# Editing an antibody against a bacterial heavy metal transporter

Our target is a bacterial heavy metal transporter, or possibly one domain of it: MKKTYKLENLGCANCANLMGEHISKLDGVSNAKVNFMLSKLTVEVEEGKEVPSKEELQNVIKKIENQCVIL

We start from this antibody Fv, with its heavy chain (HC) and light chain (LC) each numbered sequentially: VH: EVQLVESGGGLVQPGGSLRLSCAASGFSLDDYFIHWVRQAPGKGLEWVASIYHEENVISYADSVKGRFTISADTSKNTAYLQMNSLRAEDTAVYYCARNLLPVDPDDTDQSGDGMAYWGQGTLVTVSS VL: DIQMTQSPSSLSASVGDRVTITCRASQSVSDGLAWYQQKPGKAPKLLIYSASTLQSGVPSRFSGSRSGTDFTLTISSLQPEDFATYYCQQYHSRPQTFGQGTKVEIK

Predicted starting complex, target first:
Amino acid sequence: MKKTYKLENLGCANCANLMGEHISKLDGVSNAKVNFMLSKLTVEVEEGKEVPSKEELQNVIKKIENQCVIL
Amino acid sequence: EVQLVESGGGLVQPGGSLRLSCAASGFSLDDYFIHWVRQAPGKGLEWVASIYHEENVISYADSVKGRFTISADTSKNTAYLQMNSLRAEDTAVYYCARNLLPVDPDDTDQSGDGMAYWGQGTLVTVSS
Amino acid sequence: DIQMTQSPSSLSASVGDRVTITCRASQSVSDGLAWYQQKPGKAPKLLIYSASTLQSGVPSRFSGSRSGTDFTLTISSLQPEDFATYYCQQYHSRPQTFGQGTKVEIK
Repeated sequence: MKKTYKLENLGCANCANLMGEHISKLDGVSNAKVNFMLSKLTVEVEEGKEVPSKEELQNVIKKIENQCVIL
Repeated sequence: EVQLVESGGGLVQPGGSLRLSCAASGFSLDDYFIHWVRQAPGKGLEWVASIYHEENVISYADSVKGRFTISADTSKNTAYLQMNSLRAEDTAVYYCARNLLPVDPDDTDQSGDGMAYWGQGTLVTVSS
Repeated sequence: DIQMTQSPSSLSASVGDRVTITCRASQSVSDGLAWYQQKPGKAPKLLIYSASTLQSGVPSRFSGSRSGTDFTLTISSLQPEDFATYYCQQYHSRPQTFGQGTKVEIK
């Protein structure tokens, strides 16, 4: 399934790309993308898998941009 | 023809308020980021605020956060800048501008482009 | 915030000269950089975006390049109508920031 989140304080386009890359490596995630212009995270998961928790996603994001928050 | 026309500038005392308008024609305001950029007399360009109205994506320069509000009215194809608690350092010509390309929600690699279309500017003078 | 530092602040050149203006970013902005021309009393005009892509309708004597965090606007053969102030602007990181400008005067 696919789930979309708004982000606050997303600061740079390269940071957005890194967030997508790192979230894509989480267990069960088939694809993740961060749209810099729209400040949106989209997460897709494999069949039979659940979307990672908001806390888990937030932890990955904060390691890349400490001030960036999932709303 | 793409056009942006600013209005609403004038002389105001410190602490006062003004609302600037940016009337757009030749394109739908909902498809693009719209920006306010200002230029103090004899100085360079300073970005002030941006809006992508379709998804309510809004940002402000630190110098204006809490005092200025950017908005849009799609029925009038017009963006606005509500300026409150004005200070002498807000004295400038205020331009509205539009990005070259429309926002493509499906293109996550889109990271922006230049401001290709500009209005003529409207002068705001904050003075006693 | 990313600071964009232009050099020189001003220059004088003759018609036909090659003119080079430099803009340095305080940290990486990738190719997220635009150049603008502004004449007195007028709005800025977009010349180049994505560091090196020439905007439609802009004469081919204008070109842009990047080396790391250093960006260059080149006018290969200066024309009388090129008297203006030139600004760079990064749009890679929030907030977007402009350089302080370079004034080009024709001798």

Every structure here is computed, and every effect on binding comes from a model's assessment of the interface, not from measurement.

## Trial 1: isoleucine in place of HC Phe33, asparagine of HC Asp104, serine of HC Gly112, glycine of LC Ser93

HC Phe33, in CDR-H1, packs against the target's Met37. (Residues without HC or LC are always the target's.) In CDR-H3, HC Gly112 grazes Met37 and HC Asp104 has no steady partner. LC Ser93, in CDR-L3, brushes Gly11 and Cys12.

The variant ranks lower, so we keep the start as our working design. The isoleucine still reaches Met37, but HC Glu55 slips off Leu38. With four edits, we cannot assign the blame.

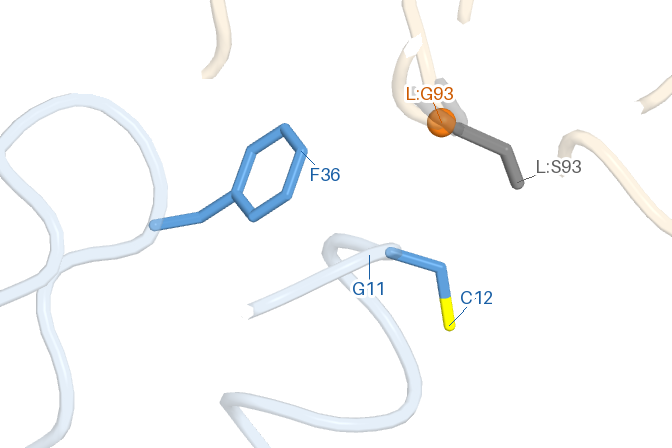
Glycine in place of LC Ser93 near Gly11, Cys12 and Phe36, with old side chains gray, new ones orange and target residues blue. These views use one predicted model apiece and draw its polar contacts as dashes; a bond that most other predictions lack is treated as absent in the text.

## Trial 2: methionine in place of HC Glu55, phenylalanine of HC Val103, alanine of HC Thr108, tyrosine of HC Gln110

HC Glu55, in CDR-H2, lies against Leu38 and forms a salt bridge with Lys40. Along CDR-H3, HC Val103 touches Leu38, HC Thr108 touches Lys33 and Asn35, and HC Gln110 touches Met37.

The ranking is about level, and the working design stays. The Lys40 bridge is gone, but the phenylalanine adds Met37 and HC Asp109 pairs with Lys33. Perhaps losses and gains cancel.

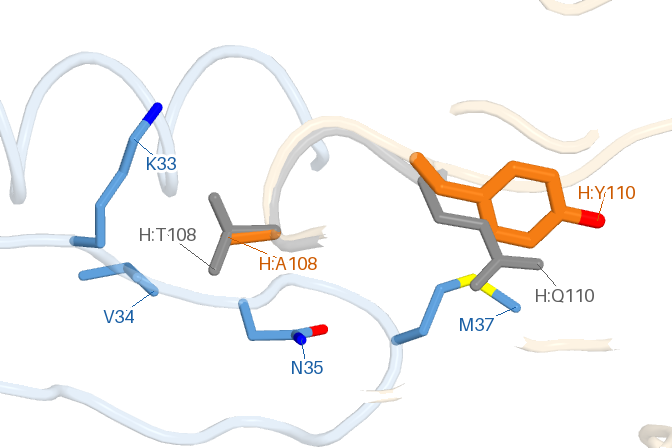
Alanine in place of HC Thr108 and tyrosine in place of HC Gln110, with Lys33, Asn35 and Met37.

## Trial 3: arginine in place of HC Phe33, tyrosine of HC Glu55, leucine of HC Val57

All three old residues rest on the target's greasy helical patch: HC Phe33 on Met37, the CDR-H2 pair on Leu38.

This is a far poorer predicted binder, and the model cannot place it reliably. Putting a charge against methionine while removing the Lys40 bridge may be costly.

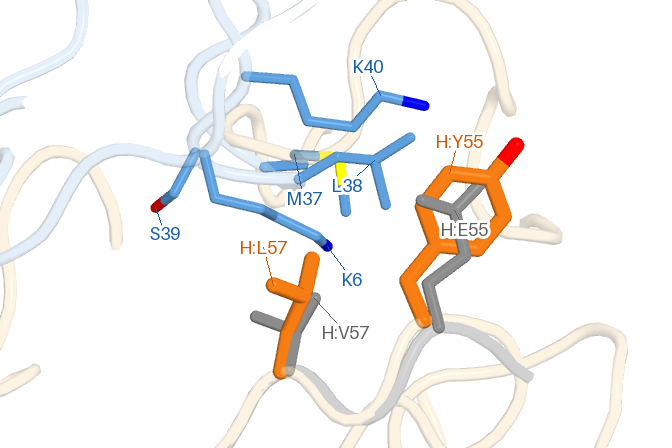
Tyrosine in place of HC Glu55 and leucine in place of HC Val57, overlaid on the earlier pose near Leu38 and Lys40.

## Trial 4: histidine in place of HC Phe33, glutamate of HC Thr108, lysine of LC Tyr91, glutamine of LC Ser93

The HC residues contact Met37 and the Lys33–Asn35 strand, respectively. In CDR-L3, LC Tyr91 skims Phe36 and LC Ser93 skims Gly11 and Cys12.

By the model, this variant is much less likely to bind. You might expect glutamate to suit Lys33, but we have no dependable structure in which to check.

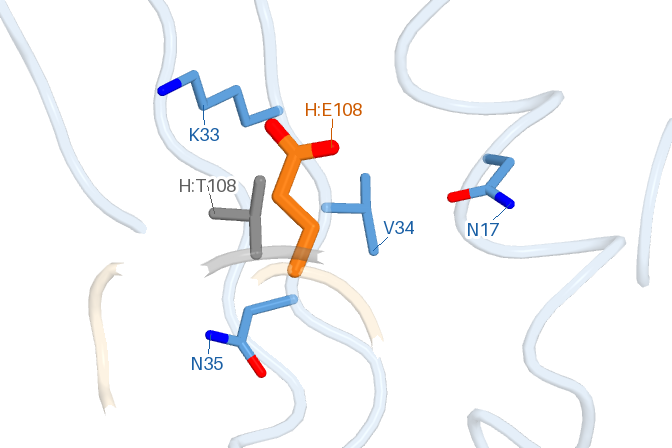
Glutamate in place of HC Thr108, beside Asn17, Lys33 and Asn35.

## Trial 5: tyrosine in place of LC Ser30

This small CDR-L1 residue only just reaches Asn14, on a target helix.

We get a better predicted binder, which becomes the working design. The tyrosine packs on Asn14 and hydrogen-bonds to it, while the backbone of HC Pro105 gains a bond to Asn35. A lone edit can take the credit, and the longer side chain probably spans a gap that serine leaves open.

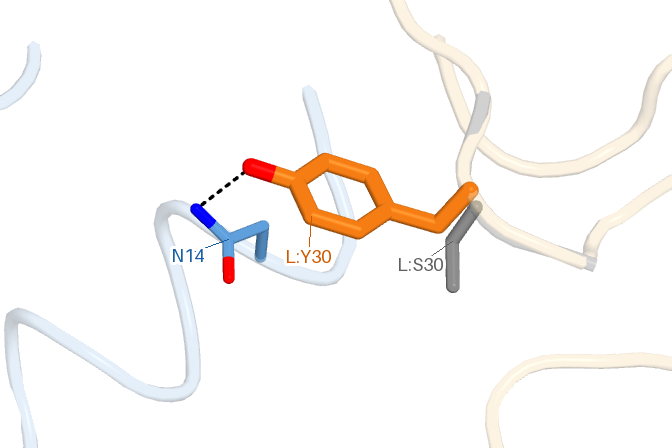
Tyrosine in place of LC Ser30, next to Asn14.

## Trial 6: leucine in place of HC Glu55 and of LC Tyr91, glycine of LC Ser93

HC Glu55 now has a backbone hydrogen bond with Lys6 as well as its Lys40 bridge. The LC residues lightly touch Phe36 and the Gly11–Cys12 loop.

The result is far inferior by the score. HC Leu55 trades both polar links for packing on Leu38, and the LC contacts stay faint. The bridge may matter, though trial 2 loses it without an overall penalty.

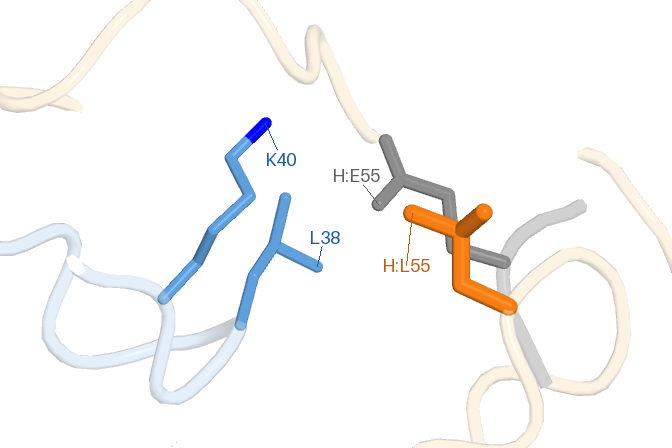
Leucine in place of HC Glu55, with Leu38 and Lys40.

## Trial 7: glutamine in place of HC Phe33, aspartate of HC Glu55, tryptophan of LC Tyr30, phenylalanine of LC Ser93

Going in, HC Phe33 contacts Met37, HC Glu55 holds Lys6 and Lys40, LC Tyr30 bonds to Asn14, and LC Ser93 grazes Gly11 and Cys12.

This combination ranks lower. Aspartate keeps the salt bridge, and phenylalanine packs on Cys12. But the hydrogen bonds to Lys6 and Asn14 disappear, as does one from LC Arg94 to Met37, and those losses may outweigh the added packing.

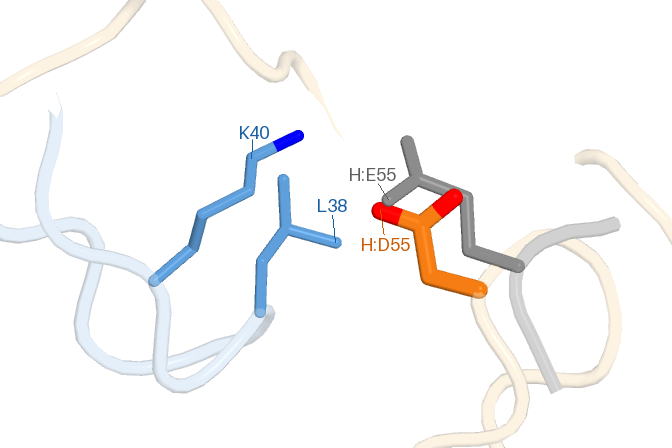
Aspartate in place of HC Glu55, with Leu38 and Lys40.

## Trial 8: phenylalanine in place of HC Val103, serine of HC Gln110, lysine of HC Gly112, tyrosine of LC His92

The three CDR-H3 residues face Leu38 or Met37. LC His92, in CDR-L3, packs on Cys12 and Ala13 and bonds to the backbones of Ala13 and Asn14.

The variant ranks far lower, and its placement is uncertain. Three side chains grow, so crowding is one possible explanation.

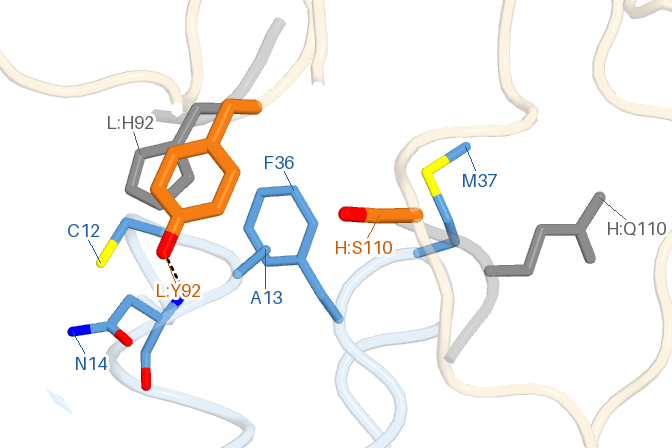
Tyrosine in place of LC His92 and serine in place of HC Gln110, near Ala13, Asn14 and Met37.

## Trial 9: methionine in place of HC Glu55, leucine of HC Asp104, asparagine of HC Ser111 and of LC Arg94

HC Glu55 holds Lys6 and Lys40, HC Asp104 brushes Asn35, and HC Ser111 brushes Ala13, Phe36 and Met37. Now consider LC Arg94, in CDR-L3. It hydrogen-bonds to Ser39 and the backbones of Leu10, Gly11, Phe36 and Met37, and packs on Phe36 too.

Binding is much less likely, by the model, and no clear arrangement emerges. Losing the arginine is a suspect, but this trial cannot isolate it.

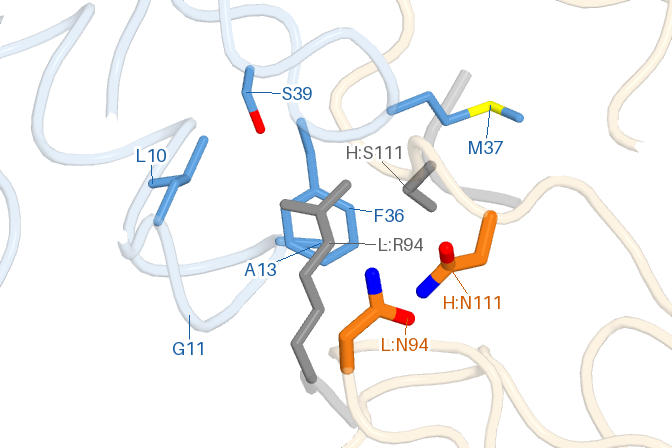
Asparagine in place of LC Arg94 and HC Ser111, overlaid on the earlier pose near Leu10, Phe36 and Met37.

## Trial 10: tryptophan in place of LC Tyr30, lysine of LC Tyr91 and of LC Arg94

The tyrosines hold Asn14 and graze Phe36, respectively, while the arginine makes the network we just saw.

Here we have a poorer predicted binder. LC Lys94 keeps the bonds to Leu10, Gly11 and Ser39 but drops those to Phe36 and Met37, and tryptophan again packs on Asn14 without bonding. Lysine's single amino group seems only a partial substitute for arginine's broad guanidinium.

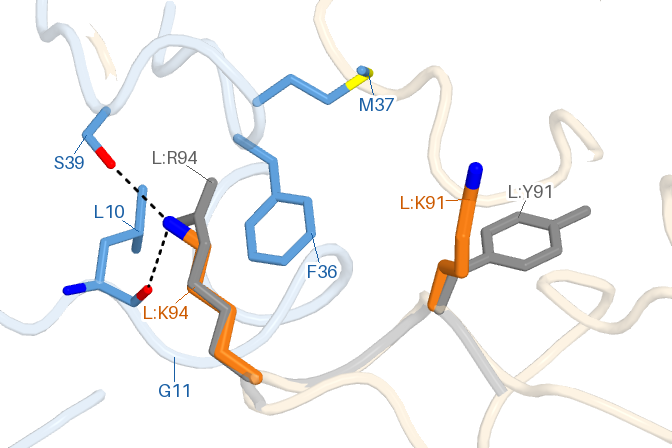
Lysine in place of LC Arg94 and LC Tyr91, with Leu10, Phe36 and Ser39.

## Trial 11: tryptophan in place of HC Phe33, arginine of HC Asn56, leucine of LC Tyr30, glutamate of LC Arg94

In order, the old residues pack on Met37, skim Lys6 from CDR-H2, bond to Asn14, and tie the Leu10 loop to the Phe36 helix.

The design is far inferior by the score, with no trustworthy pose. Backbone carbonyls welcome hydrogen-bond donors, so a negative carboxylate probably fits the arginine's site badly.

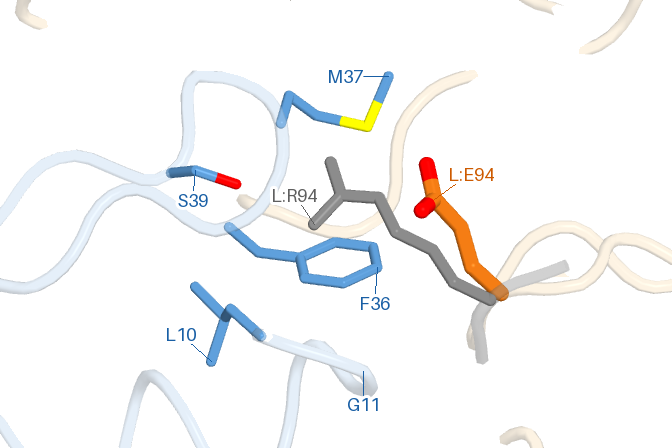
Glutamate in place of LC Arg94, among Leu10, Phe36, Met37 and Ser39.

## Trial 12: serine in place of HC Thr108, proline of LC Tyr91, histidine of LC Arg94

HC Thr108 rests on Lys33 and Asn35. LC Tyr91 makes glancing contact with Phe36, where LC Arg94 is firmly engaged.

This one ranks much lower, and the model settles on no binding mode. Histidine may lack the necessary reach, and proline could distort CDR-L3.

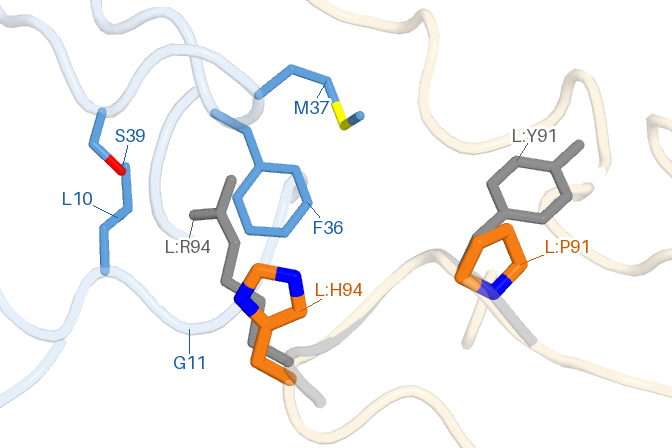
Histidine in place of LC Arg94 and proline in place of LC Tyr91, near Leu10, Phe36 and Ser39.

## Trial 13: asparagine in place of LC Arg94

This time the arginine, with its bonds to Leu10, Gly11, Phe36, Met37 and Ser39, changes alone.

That is enough to give a far poorer predicted binder. Of those bonds, only the backbone-to-backbone one with Gly11 survives, and HC Pro105 and HC Thr108 also let go of Asn35. We can infer that the long, charged side chain anchors the wider interface.

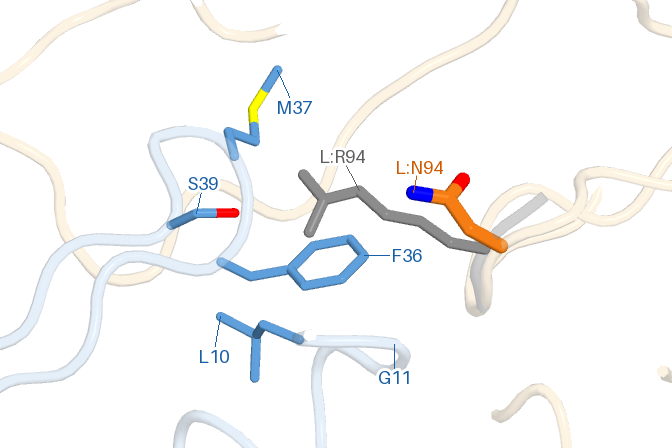
Asparagine in place of LC Arg94, with Leu10, Gly11, Phe36, Met37 and Ser39.

## Trial 14: lysine in place of HC Asp107, leucine of HC Ser111, tyrosine of LC Arg94

In CDR-H3, HC Asp107 grazes Asn35, and HC Ser111 grazes Ala13, Phe36 and Met37. LC Arg94 has its usual network.

The model finds this variant much less likely to bind. The HC contacts remain slight. Tyrosine packs on Gly11 and Phe36 but keeps only the Gly11 backbone bond, suggesting that bulk cannot replace arginine's donors.

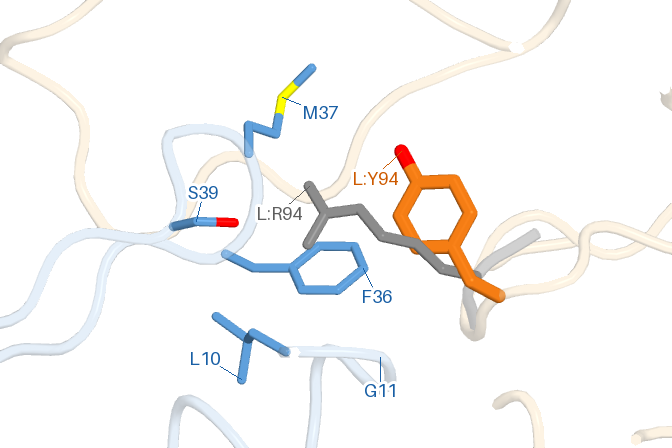
Tyrosine in place of LC Arg94, beside Gly11 and Phe36.

## Trial 15: tyrosine in place of HC Gln110, glutamine of HC Asp113, tyrosine of LC Ser93

HC Gln110 touches Met37, its CDR-H3 neighbor HC Asp113 has no stable contact, and LC Ser93 skims Gly11 and Cys12.

This design is superior by the score, and all three edits enter the working design. HC Tyr110 spreads over Ala13, Phe36 and Met37, HC Gln113 reaches Met37, and LC Tyr93 packs on Cys12. The HC Asp106 backbone also bonds to Lys33. Fuller coverage of nonpolar surface is the likely benefit, though we cannot divide the credit.

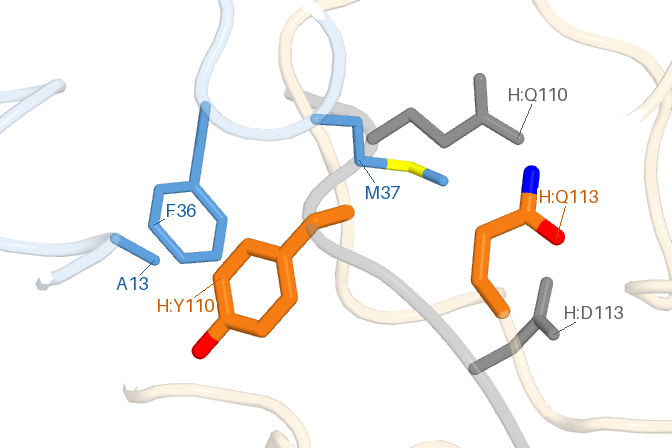
Tyrosine in place of HC Gln110 and glutamine in place of HC Asp113, with Ala13, Phe36 and Met37.

## Trial 16: isoleucine in place of HC Phe33, threonine of HC Ile34, valine of HC Thr108

HC Phe33 now covers both Met37 and Leu38, while adjacent HC Ile34 has no regular target contact. HC Thr108 lies on Lys33 and Asn35.

The variant ranks far lower. Valine preserves the strand contacts, but HC Ile33 misses Leu38. That seems too little to explain the drop; the edit at HC position 34 might disturb the antibody's own packing.

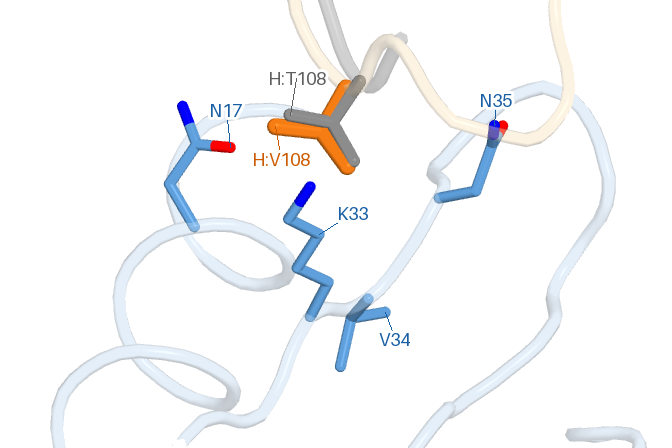
Valine in place of HC Thr108, near Asn17, Lys33 and Asn35.

## Trial 17: serine in place of HC Asp30 and of HC Asp107, leucine of HC Gln113, asparagine of LC His92

HC Asp30, in CDR-H1, has no steady partner. HC Asp107 brushes Asn35, HC Gln113 touches Met37, and LC His92 packs on and bonds to Ala13 and Asn14.

By the model, this variant is more likely to bind, so it becomes the working design. HC Leu113 packs on Phe36 and Met37, and HC Ser107 and HC Asp104 gain backbone bonds to Asn35. LC Asn92 keeps its hydrogen bonds but sheds the packing, and HC Ser30 contacts nothing. The gains plausibly outweigh other losses, including LC Tyr30's bond to Asn14 and HC Glu55's to Lys6.

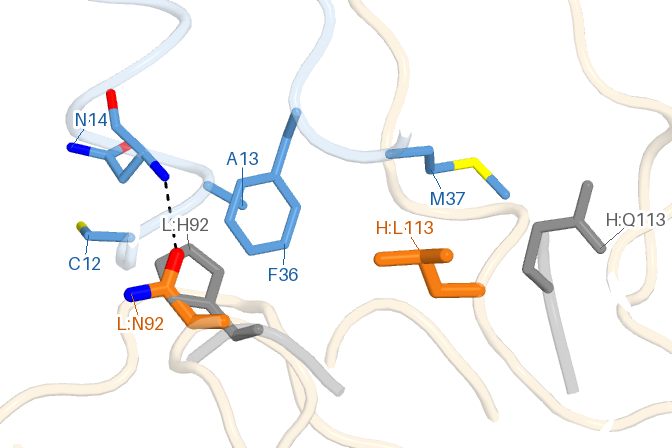
Asparagine in place of LC His92 and leucine in place of HC Gln113, with Ala13, Asn14, Phe36 and Met37.

## Trial 18: glutamate in place of HC Pro105

This CDR-H3 proline packs on Leu38, and its backbone bonds to Asn35.

Predicted binding is essentially unchanged, so the proline stays. Glutamate keeps both contacts and adds a salt bridge to Lys40. Since HC Glu55 already pairs with that lysine, a second acid may add little.

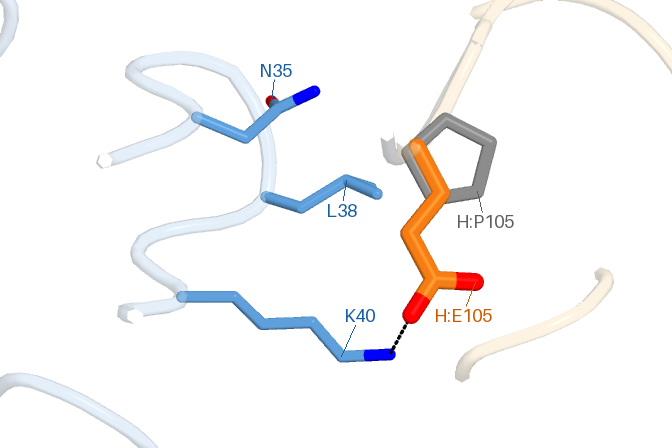
Glutamate in place of HC Pro105, with Asn35, Leu38 and Lys40.

## What this target wants from a binder

Our best design comes from trial 17 and carries the edits of trials 5 and 15, with HC position 113 changed again. It ranks far higher than the start, and its interface is confidently predicted.

Here is its sequence: VH: EVQLVESGGGLVQPGGSLRLSCAASGFSLSDYFIHWVRQAPGKGLEWVASIYHEENVISYADSVKGRFTISADTSKNTAYLQMNSLRAEDTAVYYCARNLLPVDPDSTDYSGLGMAYWGQGTLVTVSS VL: DIQMTQSPSSLSASVGDRVTITCRASQSVYDGLAWYQQKPGKAPKLLIYSASTLQSGVPSRFSGSRSGTDFTLTISSLQPEDFATYYCQQYNYRPQTFGQGTKVEIK

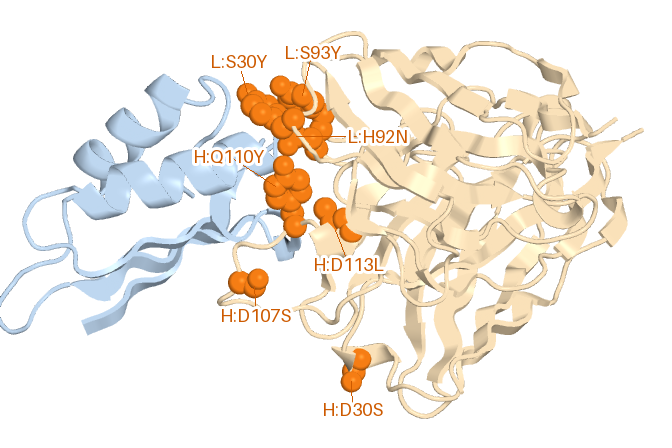
The final complex, target pale blue and binder pale orange, with side chains that differ from the start as orange spheres.

Above all, the predictions favor arginine at LC position 94, donating hydrogen bonds to the backbones of Leu10, Phe36 and Met37. Every variant lacking it ranks lower.

Over Phe36, Met37 and Leu38, they favor nonpolar cover from HC Phe33, HC Tyr52, HC Val103 and HC Leu113, with HC Glu55 pairing with Lys40 at the edge. Around Cys12, Ala13 and Asn14, they favor tyrosines at LC 93, HC 110 and LC 30, with LC Asn92 bonding to the backbone. Along Lys33 and Asn35, the hydrogen bonds come from the CDR-H3 backbone, so loop shape may matter more than any one side chain.

The predictions argue against short, acidic or aromatic substitutes for the arginine, and a second acid for Lys40 brings no evident gain. They also discourage replacing HC Phe33 or LC Tyr91, although those changes always come with other edits.